The starting design was an antibody Fv modelled against the bacterial regulatory protein RecX. Its heavy chain lay across an arginine-rich surface, while its light chain reached a neighbouring patch of nonpolar and acidic residues.

Target sequence: MTDDQWYEEAREICLKRLDRRANTRGELADILDSKGVPEPVREAVLDRLTEVGLIDDADFANRWTASRHGMRGLSRRAVAAELSRKGVDSHVIEDATSQITDADELDAATELAITKLRAGRGIEEARLTRRVLGTLARKGYGPHIAWAAICAARDELGEEPPEAPTTGLFD

Starting design: VH: EVQLVQSGAEVKKPGASVKVSCKASGYTFDDYLIYWVRQAPGQGLEWIGEIAPEYGIANFNEKFKSRATLTVDTSTSTAYLELSSLRSEDTAVYYCARWDDDDYWGQGTLVTVSS VL: DIQMTQSPSSLSASVGDRVTITCKASQNFDNDLAWFQQKPGKAPKGLIYSATYLESGVPSRFSGSGSGTDFTLTISSLQPEDFATYYCQQYFVFLYTFGQGTKVEIK

Co-folded model of the target and the binder:
């Protein structure tokens, strides 16, 4: 195929995808690469679609962040990892995910901890605590937020906080 | 049955890097943390770090944080430990493990660092 | 960091003996403590979690006790397969440290 024929095919592939839902530049690049579109043609098409506003990674990242953190309770790090796999530039990711504050993370992690503590009633307390911490780790929460969330969750449930060194170790 | 199969022994010079693989089978890879532990000859166990496979997010022992990298390839259910700027005291058997309700350990990978 | 110190570092015992191994933490933590058994050339095997609970398939002659800073592993009647090195491990909030090990040898 000529470069002009490749360009029109790549453009049609991208427009068909974008008609169904928003895509990142990186997602479309991967699709075009899988179809054998030459790199110079891929970049030319993607540059043009970005110029006309059909690709907007910043808008995508902001909406993705709001949805994944707000609806799925993912940590800032987990949302950033998802956006990175979608090929979003690190600067754009930082801008989008910086709107998740430590207080927002604590709130989200606390709600998840409450749910898991309630679901695990009947399990020995230290084992349940470890399971909940593991769940928070898998959602990308670091140890300080995870521990604070467990403590806040137990307080909300009217339970005694876990015995542990809480000052100096985590400060 | 759950299995963790590690790459073979490595011999490295000081200052080099090593990458140890850990291929998991018999379970849903993304659902469990992978732990990395090492043991120097005649010594005790030392935790290096852990990784959450779904997001590739790692937590580290501070001793290793500047030199260790943990990654995963979810398409092959394989975890990797890379340790850079190797020194003779990094000579050890390196283990991957999955530890939650039950313990599963890899067979260990001997890394020897000698000039 | 939480430092874990085991005692003794080694002991000699006969089949049928009661064996007690202690693990002392430098700071109080809950009961997020595990005990592991390791035989030469093998990966470690978990015995006890949460200080007192046996892992699946572990014989009842193994027991754990303690909380806070002082923990104990007891083997009530030592068997030939129990000659190994034993480690305690704290796993409080992603901070994993091991004791230096206790070698149990045949007398």
């Amino acid at each position: 195929m000529t470069d002009d024929q490749w360009y029109e095919e790549a453009r049609e592939i991208c427009l068909k995808r974008l008609d169904r839902r928003a895509n990142t530049r990186g997602e479309l690049a991967d699709i075009l690469d899988s179809k054998g579109v030459p790199e110079p043609v891929r970049e030319a098409v993607l540059d043009r679609l970005t110029e006309v506003g059909l690709i907007d990674d910043a808008d995508f990242a902001n909406r993705w962040t709001a949805s994944r953190h707000g609806m799925r309770g993912l940590s800032r790090r987990a949302v950033a990892a998802e956006l990175s796999r979608k090929g979003v530039d690190s600067h754009v990711i930082e801008d989008a995910t910086s709107q998740i504050t430590d207080a927002d993370e604590l709130d989200a992690a606390t709600e998840l901890a409450i749910t898991k503590l309630r679901a695990g009633r009947g399990i020995e307390e230290a084992r349940l605590t470890r399971r909940v911490l593991g769940t928070l780790a898998r959602k990308g929460y670091g140890p300080h937020i995870a521990w604070a969330a467990i403590c806040a969750a137990r307080d909300e449930l009217g339970e005694e906080p876990p015995e542990a060194p809480t000052t100096g170790l985590f400060d | 049955e759950v299995q963790l199969v590690q790459s073979g022994a490595e011999v490295k010079k000081p200052g080099a890097s090593v990458k140890v693989s850990c291929k998991a089978s018999g379970y849903t890879f993304d659902d469990y943390l992978i732990y990395w532990v090492r043991q120097a000859p005649g010594q005790g166990l030392e935790w290096i770090g852990e990784i959450a496979p779904e997001y590739g997010i790692a937590n580290f022992n501070e001793k290793f944080k500047s030199r260790a990298t943990l990654t995963v390839d979810t398409s092959t259910s394989t975890a990797y430990l890379e340790l850079s700027s190797l020194r003779s005291e990094d000579t050890a058997v390196y283990y991957c493990a999955r530890w939650d309700d039950d313990d599963y350990w890899g067979q260990g990978t001997l890394v020897t660092v000698s000039s | 960091d939480i430092q874990m110190t085991q005692s003794p570092s080694s002991l000699s015992a006969s089949v049928g003996d009661r064996v007690t191994i202690t693990c002392k933490a430098s700071q109080n933590f809950d009961n997020d403590l595990a005990w592991f058994q390791q035989k030469p050339g093998k990966a470690p095997k978990g015995l006890i979690y949460s200080a007192t609970y046996l892992e699946s398939g572990v014989p009842s002659r193994f027991s754990g006790s303690g909380s806070g800073t002082d923990f104990t592993l007891t083997i009530s009647s030592l068997q030939p397969e129990d000659f190994a090195t034993y480690y305690c491990q704290q796993y409080f909030v992603f901070l994993y440290t091991f004791g230096q090990g206790t070698k149990v040898e045949i007398k």

Numbering runs sequentially along each chain, not by an antibody scheme. Heavy-chain Trp99, Asp100 and Asp101 met target Arg127, Arg130 and Arg131, while light-chain Phe92 and Phe94 rested against target Trp147 and Pro143, respectively. All structures and binding outcomes here were computed rather than measured. Each variant was compared with the best design so far, called the parent sequence.

The first variant changed heavy-chain Ile57 to Val and Trp99 to Gln. The isoleucine had touched target Arg77 and Ala78, and the tryptophan target Arg130. The pair was predicted to make the Fv bind worse. No reliable pose emerged, although two smaller side chains may have meant less packing.

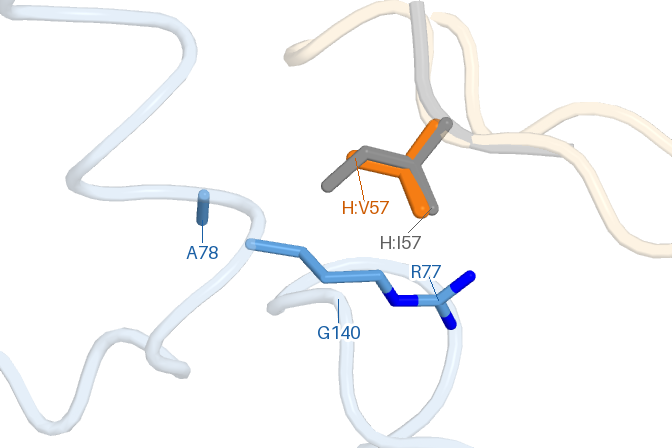
Heavy-chain Ile57 to Val, with the old side chain gray, the new one orange, and target Arg77, Ala78 and Gly140 blue. These views use one predicted model apiece and draw its polar contacts as dashes; the description keeps to bonds found in a majority of the models.

Heavy-chain Trp99 to Glu and light-chain Tyr53 to His replaced rings lying against target Arg130 and Glu124, respectively. The prediction was that they weakened binding. The complex could not be placed with confidence, so there was no evidence that the new glutamate paired with the arginine.

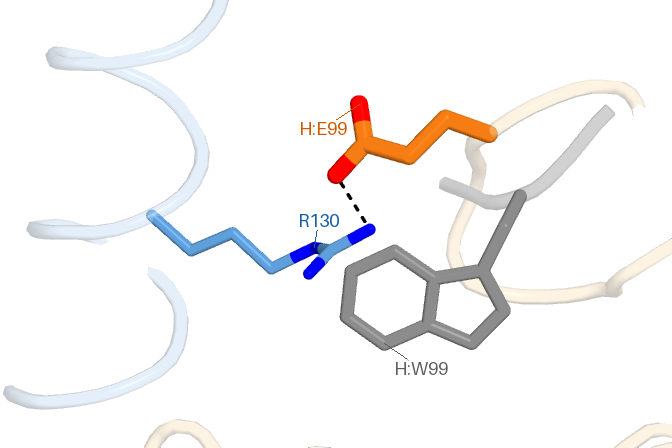
Heavy-chain Trp99 to Glu beside target Arg130.

Heavy-chain Tyr55 to Met came with light-chain Gln27 to Ile. The tyrosine had nestled among target Leu74, Ala78, Glu82 and Arg138, while the glutamine only grazed target Pro165 and Leu169. Binding was expected to fall sharply relative to the parent sequence. The pose was uncertain, but losing the broad aromatic contact was a plausible cause.

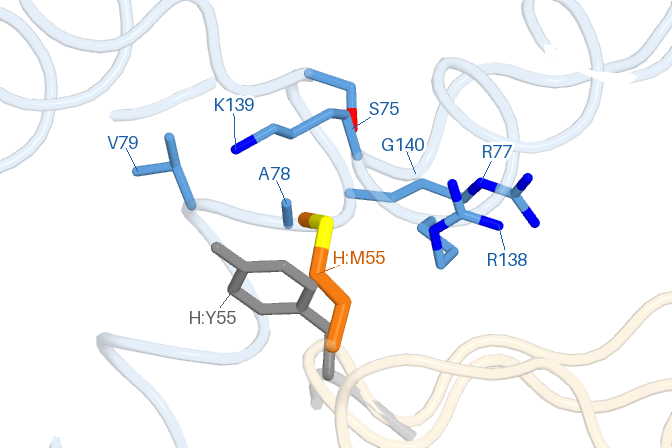
Heavy-chain Tyr55 to Met, laid onto the earlier design's pose near target Arg77, Ala78 and Arg138.

Heavy-chain Ile57 to Val, beside target Arg77 and Ala78, was next paired with heavy-chain Asp100 to Gly, at a backbone hydrogen bond to target Arg130. Predicted binding strength was lower than for the parent sequence. Glycine may have loosened the loop, though no dependable structure showed this.

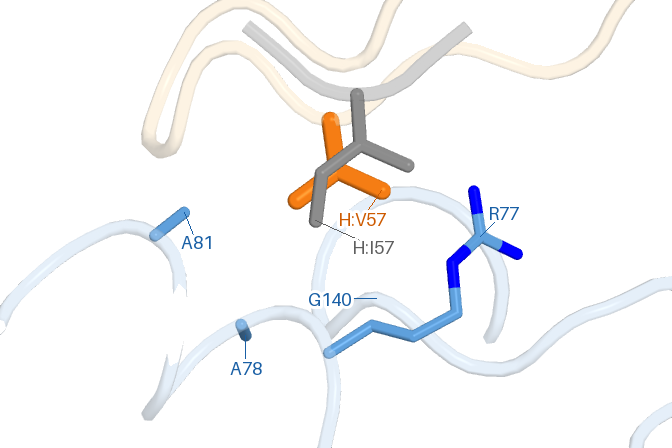
Heavy-chain Ile57 to Val near target Arg77, Ala78, Ala81 and Gly140.

Light-chain Asp32 to Ala altered a residue that only brushed target Ala126. In the model, this variant far outperformed the parent sequence and took its place. Alanine made equally little contact, but the interface shifted elsewhere. Heavy-chain Asp103 gained a salt bridge to target Arg130, heavy-chain Ala52 met target Arg138, and light-chain Asn28 reached target Glu163. Heavy-chain Tyr55 left target Arg138, and light-chain Phe94 left target Ala146. An unpaired carboxylate is costly to shield from water, so removing one may have let the Fv settle more favorably.

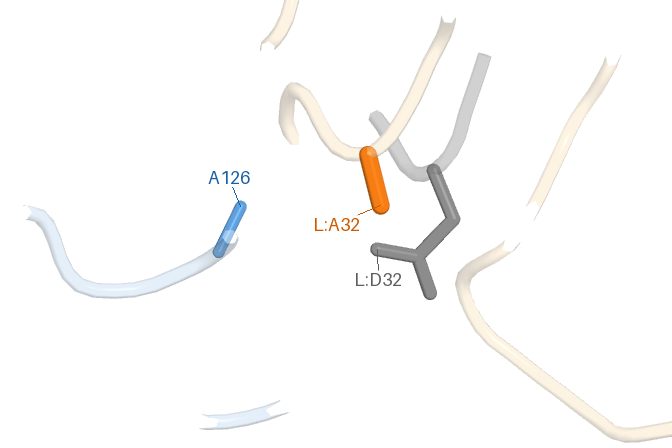
Light-chain Asp32 to Ala beside target Ala126.

On this background, heavy-chain Ile57 to Val and Trp99 to Gln were tried again. The isoleucine now touched target Arg77, Ala78 and Gly140, and the tryptophan target Arg130. The variant showed better predicted binding and became the parent sequence. Valine kept those contacts except Ala78, and glutamine still lay against Arg130. Heavy-chain Leu33 gained target Gly134 and heavy-chain Tyr55 regained target Arg138, although heavy-chain Asp101 lost its salt bridge to target Arg127. Smaller side chains perhaps let their neighbours approach. Neither edit could be credited alone, but the pair's reversal suggested a dependence on light-chain Ala32.

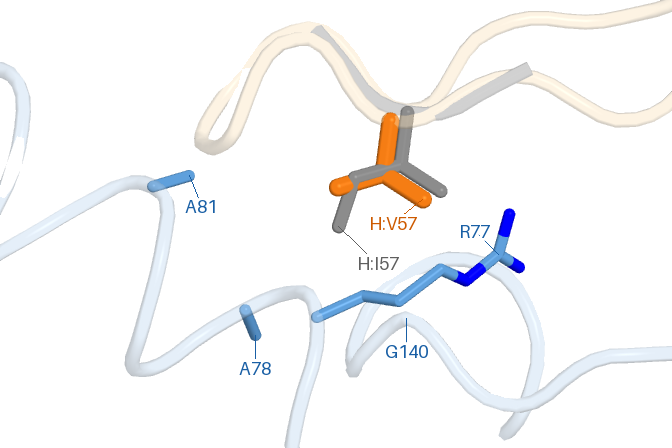
Heavy-chain Ile57 to Val among target Arg77, Ala78, Ala81 and Gly140.

Light-chain Asn28 to Arg and Phe92 to Leu followed. Both old residues had touched target Glu163, and the ring also met target Trp147 and Pro165. The edits made little difference to modelled binding and were not kept. Arginine formed a salt bridge with Glu163, while leucine contacted target Thr129 and Trp147. The charge pair may have offset lost ring packing, or both changes may have mattered little.

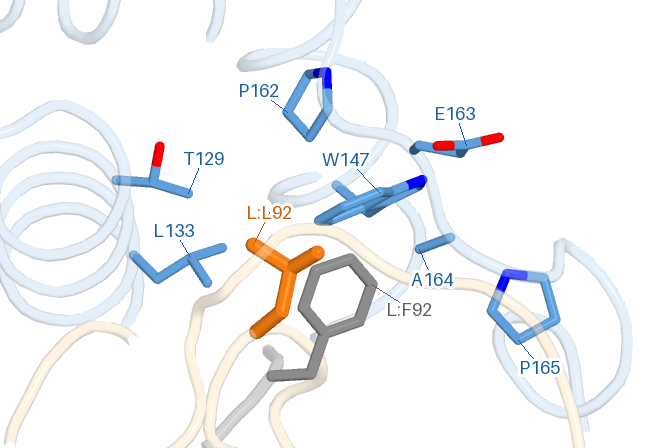
Light-chain Phe92 to Leu near target Thr129, Trp147, Glu163 and Pro165.

Light-chain Tyr91 to His and Val93 to Phe replaced a ring against target Arg130 and a small side chain against target Trp147 and Leu169. The calculation suggested weakened binding. Phenylalanine added target Pro165, but histidine met target Ala126 instead of Arg130, and heavy-chain Gln99 also lost that arginine. Poorer packing around it probably outweighed the gain.

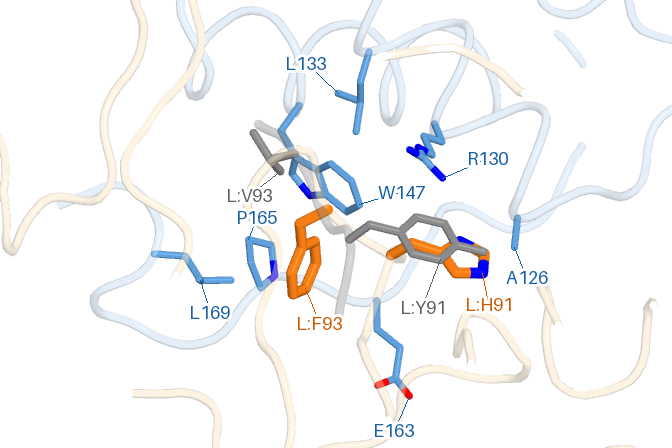
Light-chain Tyr91 to His and Val93 to Phe near target Ala126, Arg130, Trp147 and Leu169.

Light-chain Gln27 to His changed a residue that touched target Pro165 and Thr166 and hydrogen-bonded to the latter's backbone. Binding was expected to stay level with the parent sequence, which was retained. Histidine kept only the proline contact, suggesting that the hydrogen bond contributed little.

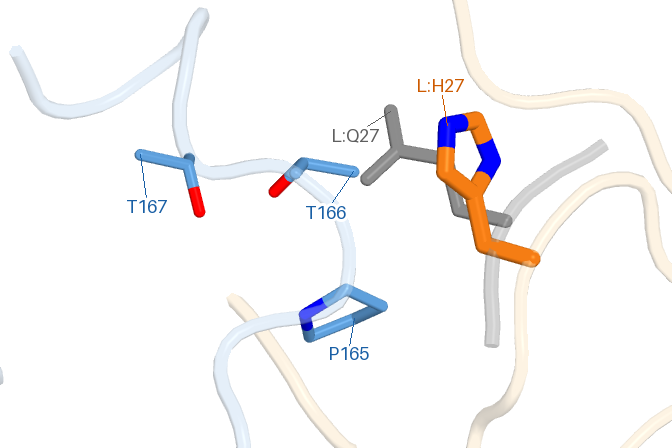
Light-chain Gln27 to His beside target Pro165, Thr166 and Thr167.

Light-chain Phe94 to Asp replaced the ring resting on target Pro143. Computed binding strength was far lower than for the parent sequence. No trustworthy pose remained, but a short, charged side chain was probably a poor match for this nonpolar patch.

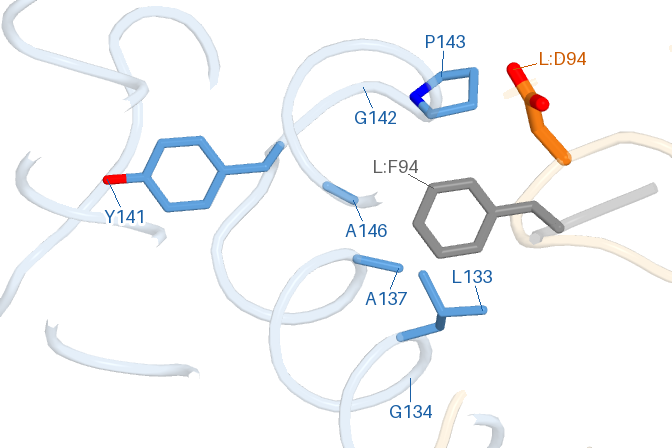
Light-chain Phe94 to Asp near target Leu133, Ala137, Pro143 and Ala146.

Heavy-chain Tyr32 to His accompanied light-chain Ser50 to Asn. The tyrosine had skimmed target Arg138, and the serine had hydrogen-bonded to target Glu124. This Fv was predicted to underperform the parent sequence by a wide margin. Histidine remained peripheral, while asparagine met target Ala126 instead of Glu124. Heavy-chain Leu33 and Gln99 lost contact with target Gly134 and Arg130, respectively, and bonds to target Arg127 rearranged. The bulkier asparagine may have disturbed a close polar fit.

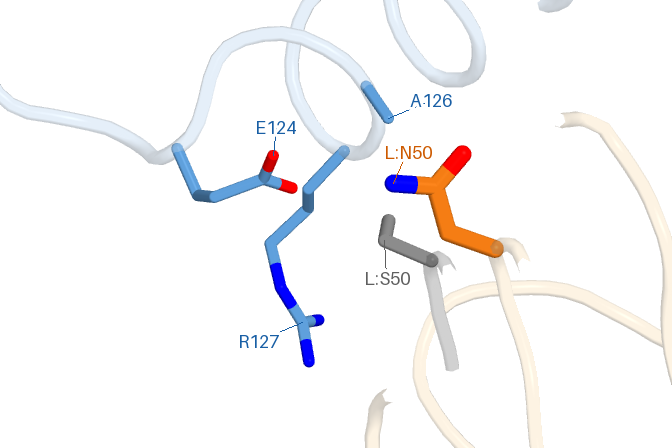
Light-chain Ser50 to Asn near target Glu124, Ala126 and Arg127.

Heavy-chain Tyr32 to Phe removed the hydroxyl from the ring that skimmed target Arg138. The variant showed essentially unchanged predicted binding and was not adopted. Phenylalanine touched just as lightly, so the hydroxyl appeared dispensable.

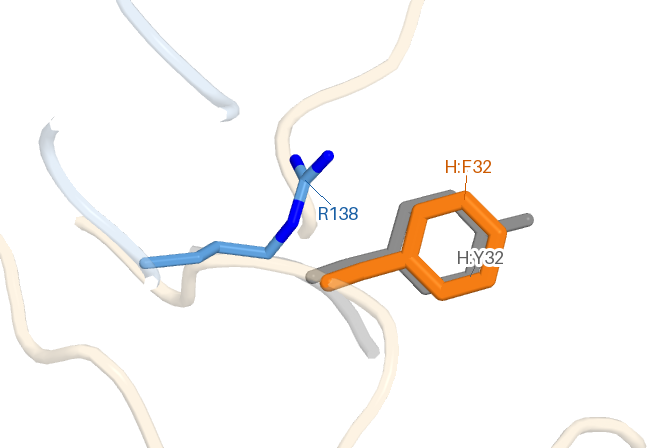
Heavy-chain Tyr32 to Phe beside target Arg138.

Light-chain Tyr49 to Asn and Tyr53 to His replaced rings against target Arg127 and Glu124, respectively. Together they made modelled binding much worse. Asparagine hydrogen-bonded to target Arg130 and histidine moved onto Arg127, while heavy-chain Asp101 lost its packing and backbone hydrogen bond with the latter. The new contacts apparently could not replace the arrangement that the tyrosines had supported.

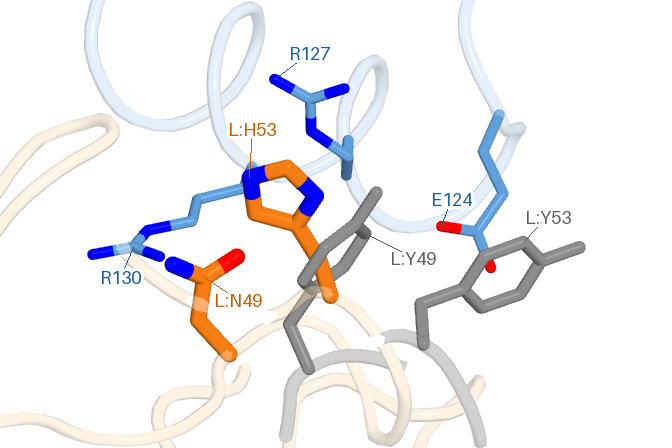
Light-chain Tyr49 to Asn and Tyr53 to His near target Glu124, Arg127 and Arg130.

Heavy-chain Gln99 to Asp and light-chain Asn28 to Lys placed charges where neutral amides had touched target Arg130 and Glu163, respectively. The prediction was that they greatly weakened binding. Aspartate formed a salt bridge with Arg130, while lysine merely rested against Glu163. Despite new polar contacts elsewhere, heavy-chain Asp100 and Asp101 lost their backbone hydrogen bonds to target Arg130 and Arg127. The charge pair may have come at the expense of the loop's fit.

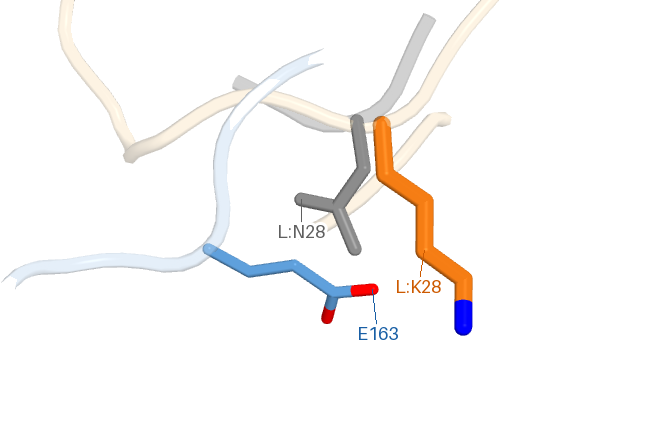
Light-chain Asn28 to Lys beside target Glu163.

Heavy-chain Ala58 to Gln enlarged a residue that made a backbone hydrogen bond to target Arg77. Binding was expected to drop steeply from that of the parent sequence. Glutamine scarcely reached the arginine, and contacts shifted in both chains. The longer side chain may have prevented the close approach that the bond required.

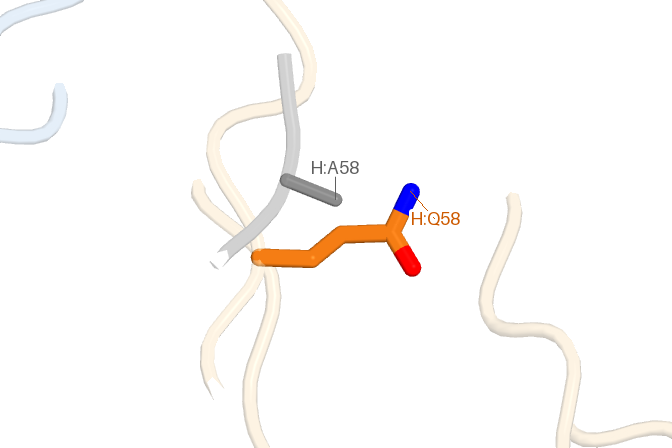
Heavy-chain Ala58 to Gln, with no target residue close enough to be drawn.

Light-chain Phe92 to His exchanged the ring against target Trp147, Glu163 and Pro165 for a more polar one. In the model, it performed like the parent sequence and was not kept. Histidine retained Trp147, met target Pro162 and hydrogen-bonded to the backbone of Glu163. As with leucine, preserving the tryptophan contact may have sufficed.

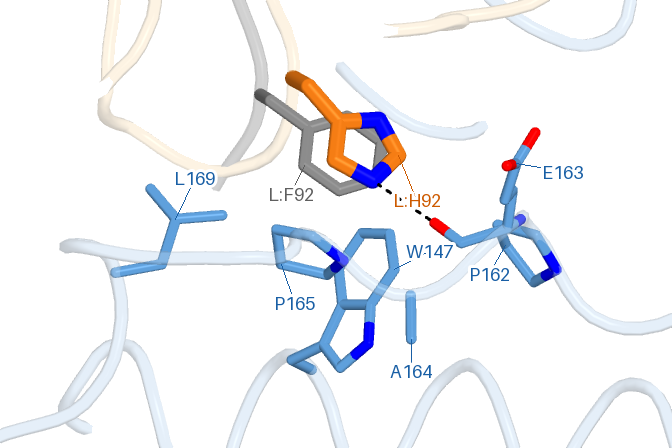
Light-chain Phe92 to His near target Trp147, Pro162, Glu163 and Pro165.

The best design therefore carried light-chain Asp32 to Ala with heavy-chain Ile57 to Val and Trp99 to Gln. It was predicted to bind far better than the start, with moderate confidence in its interface.

Final design: VH: EVQLVQSGAEVKKPGASVKVSCKASGYTFDDYLIYWVRQAPGQGLEWIGEIAPEYGVANFNEKFKSRATLTVDTSTSTAYLELSSLRSEDTAVYYCARQDDDDYWGQGTLVTVSS VL: DIQMTQSPSSLSASVGDRVTITCKASQNFDNALAWFQQKPGKAPKGLIYSATYLESGVPSRFSGSGSGTDFTLTISSLQPEDFATYYCQQYFVFLYTFGQGTKVEIK

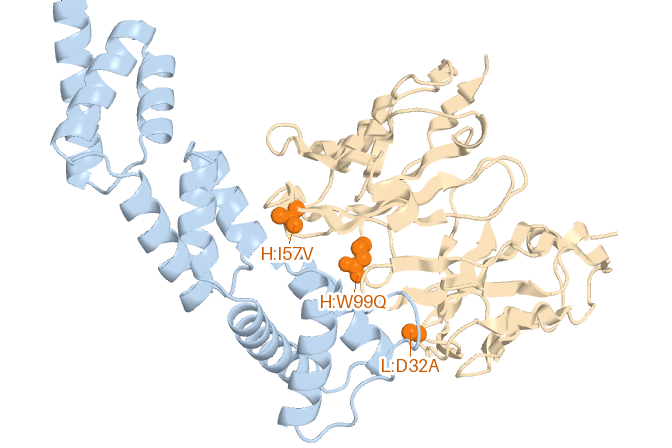
The final complex, with the target pale blue, the binder pale orange and the side chains that differ from the start as orange spheres.

Overall, the predictions favored a binder that surrounded the target's arginines with both packing and polar bonds. Heavy-chain Asp100, Asp101 and Asp103 engaged target Arg127, Arg130 and Arg131, flanked by light-chain Tyr49 and Tyr91. The clearest preferences were for small, uncharged alanine at light-chain 32 and heavy-chain 58, and a nonpolar ring at light-chain 94. Heavy-chain Val57 and Gln99 were favored together only once light-chain Ala32 was present. Paired edits argued less directly for keeping heavy-chain Tyr55, those flanking tyrosines, and light-chain Ser50 and Tyr53 against target Glu124. Light-chain 27 and 92 tolerated histidine, and heavy-chain 32 tolerated phenylalanine. The models disfavored charge against target Pro143, added bulk at heavy-chain 58, and new salt bridges that came with the loss of backbone hydrogen bonds to the arginines.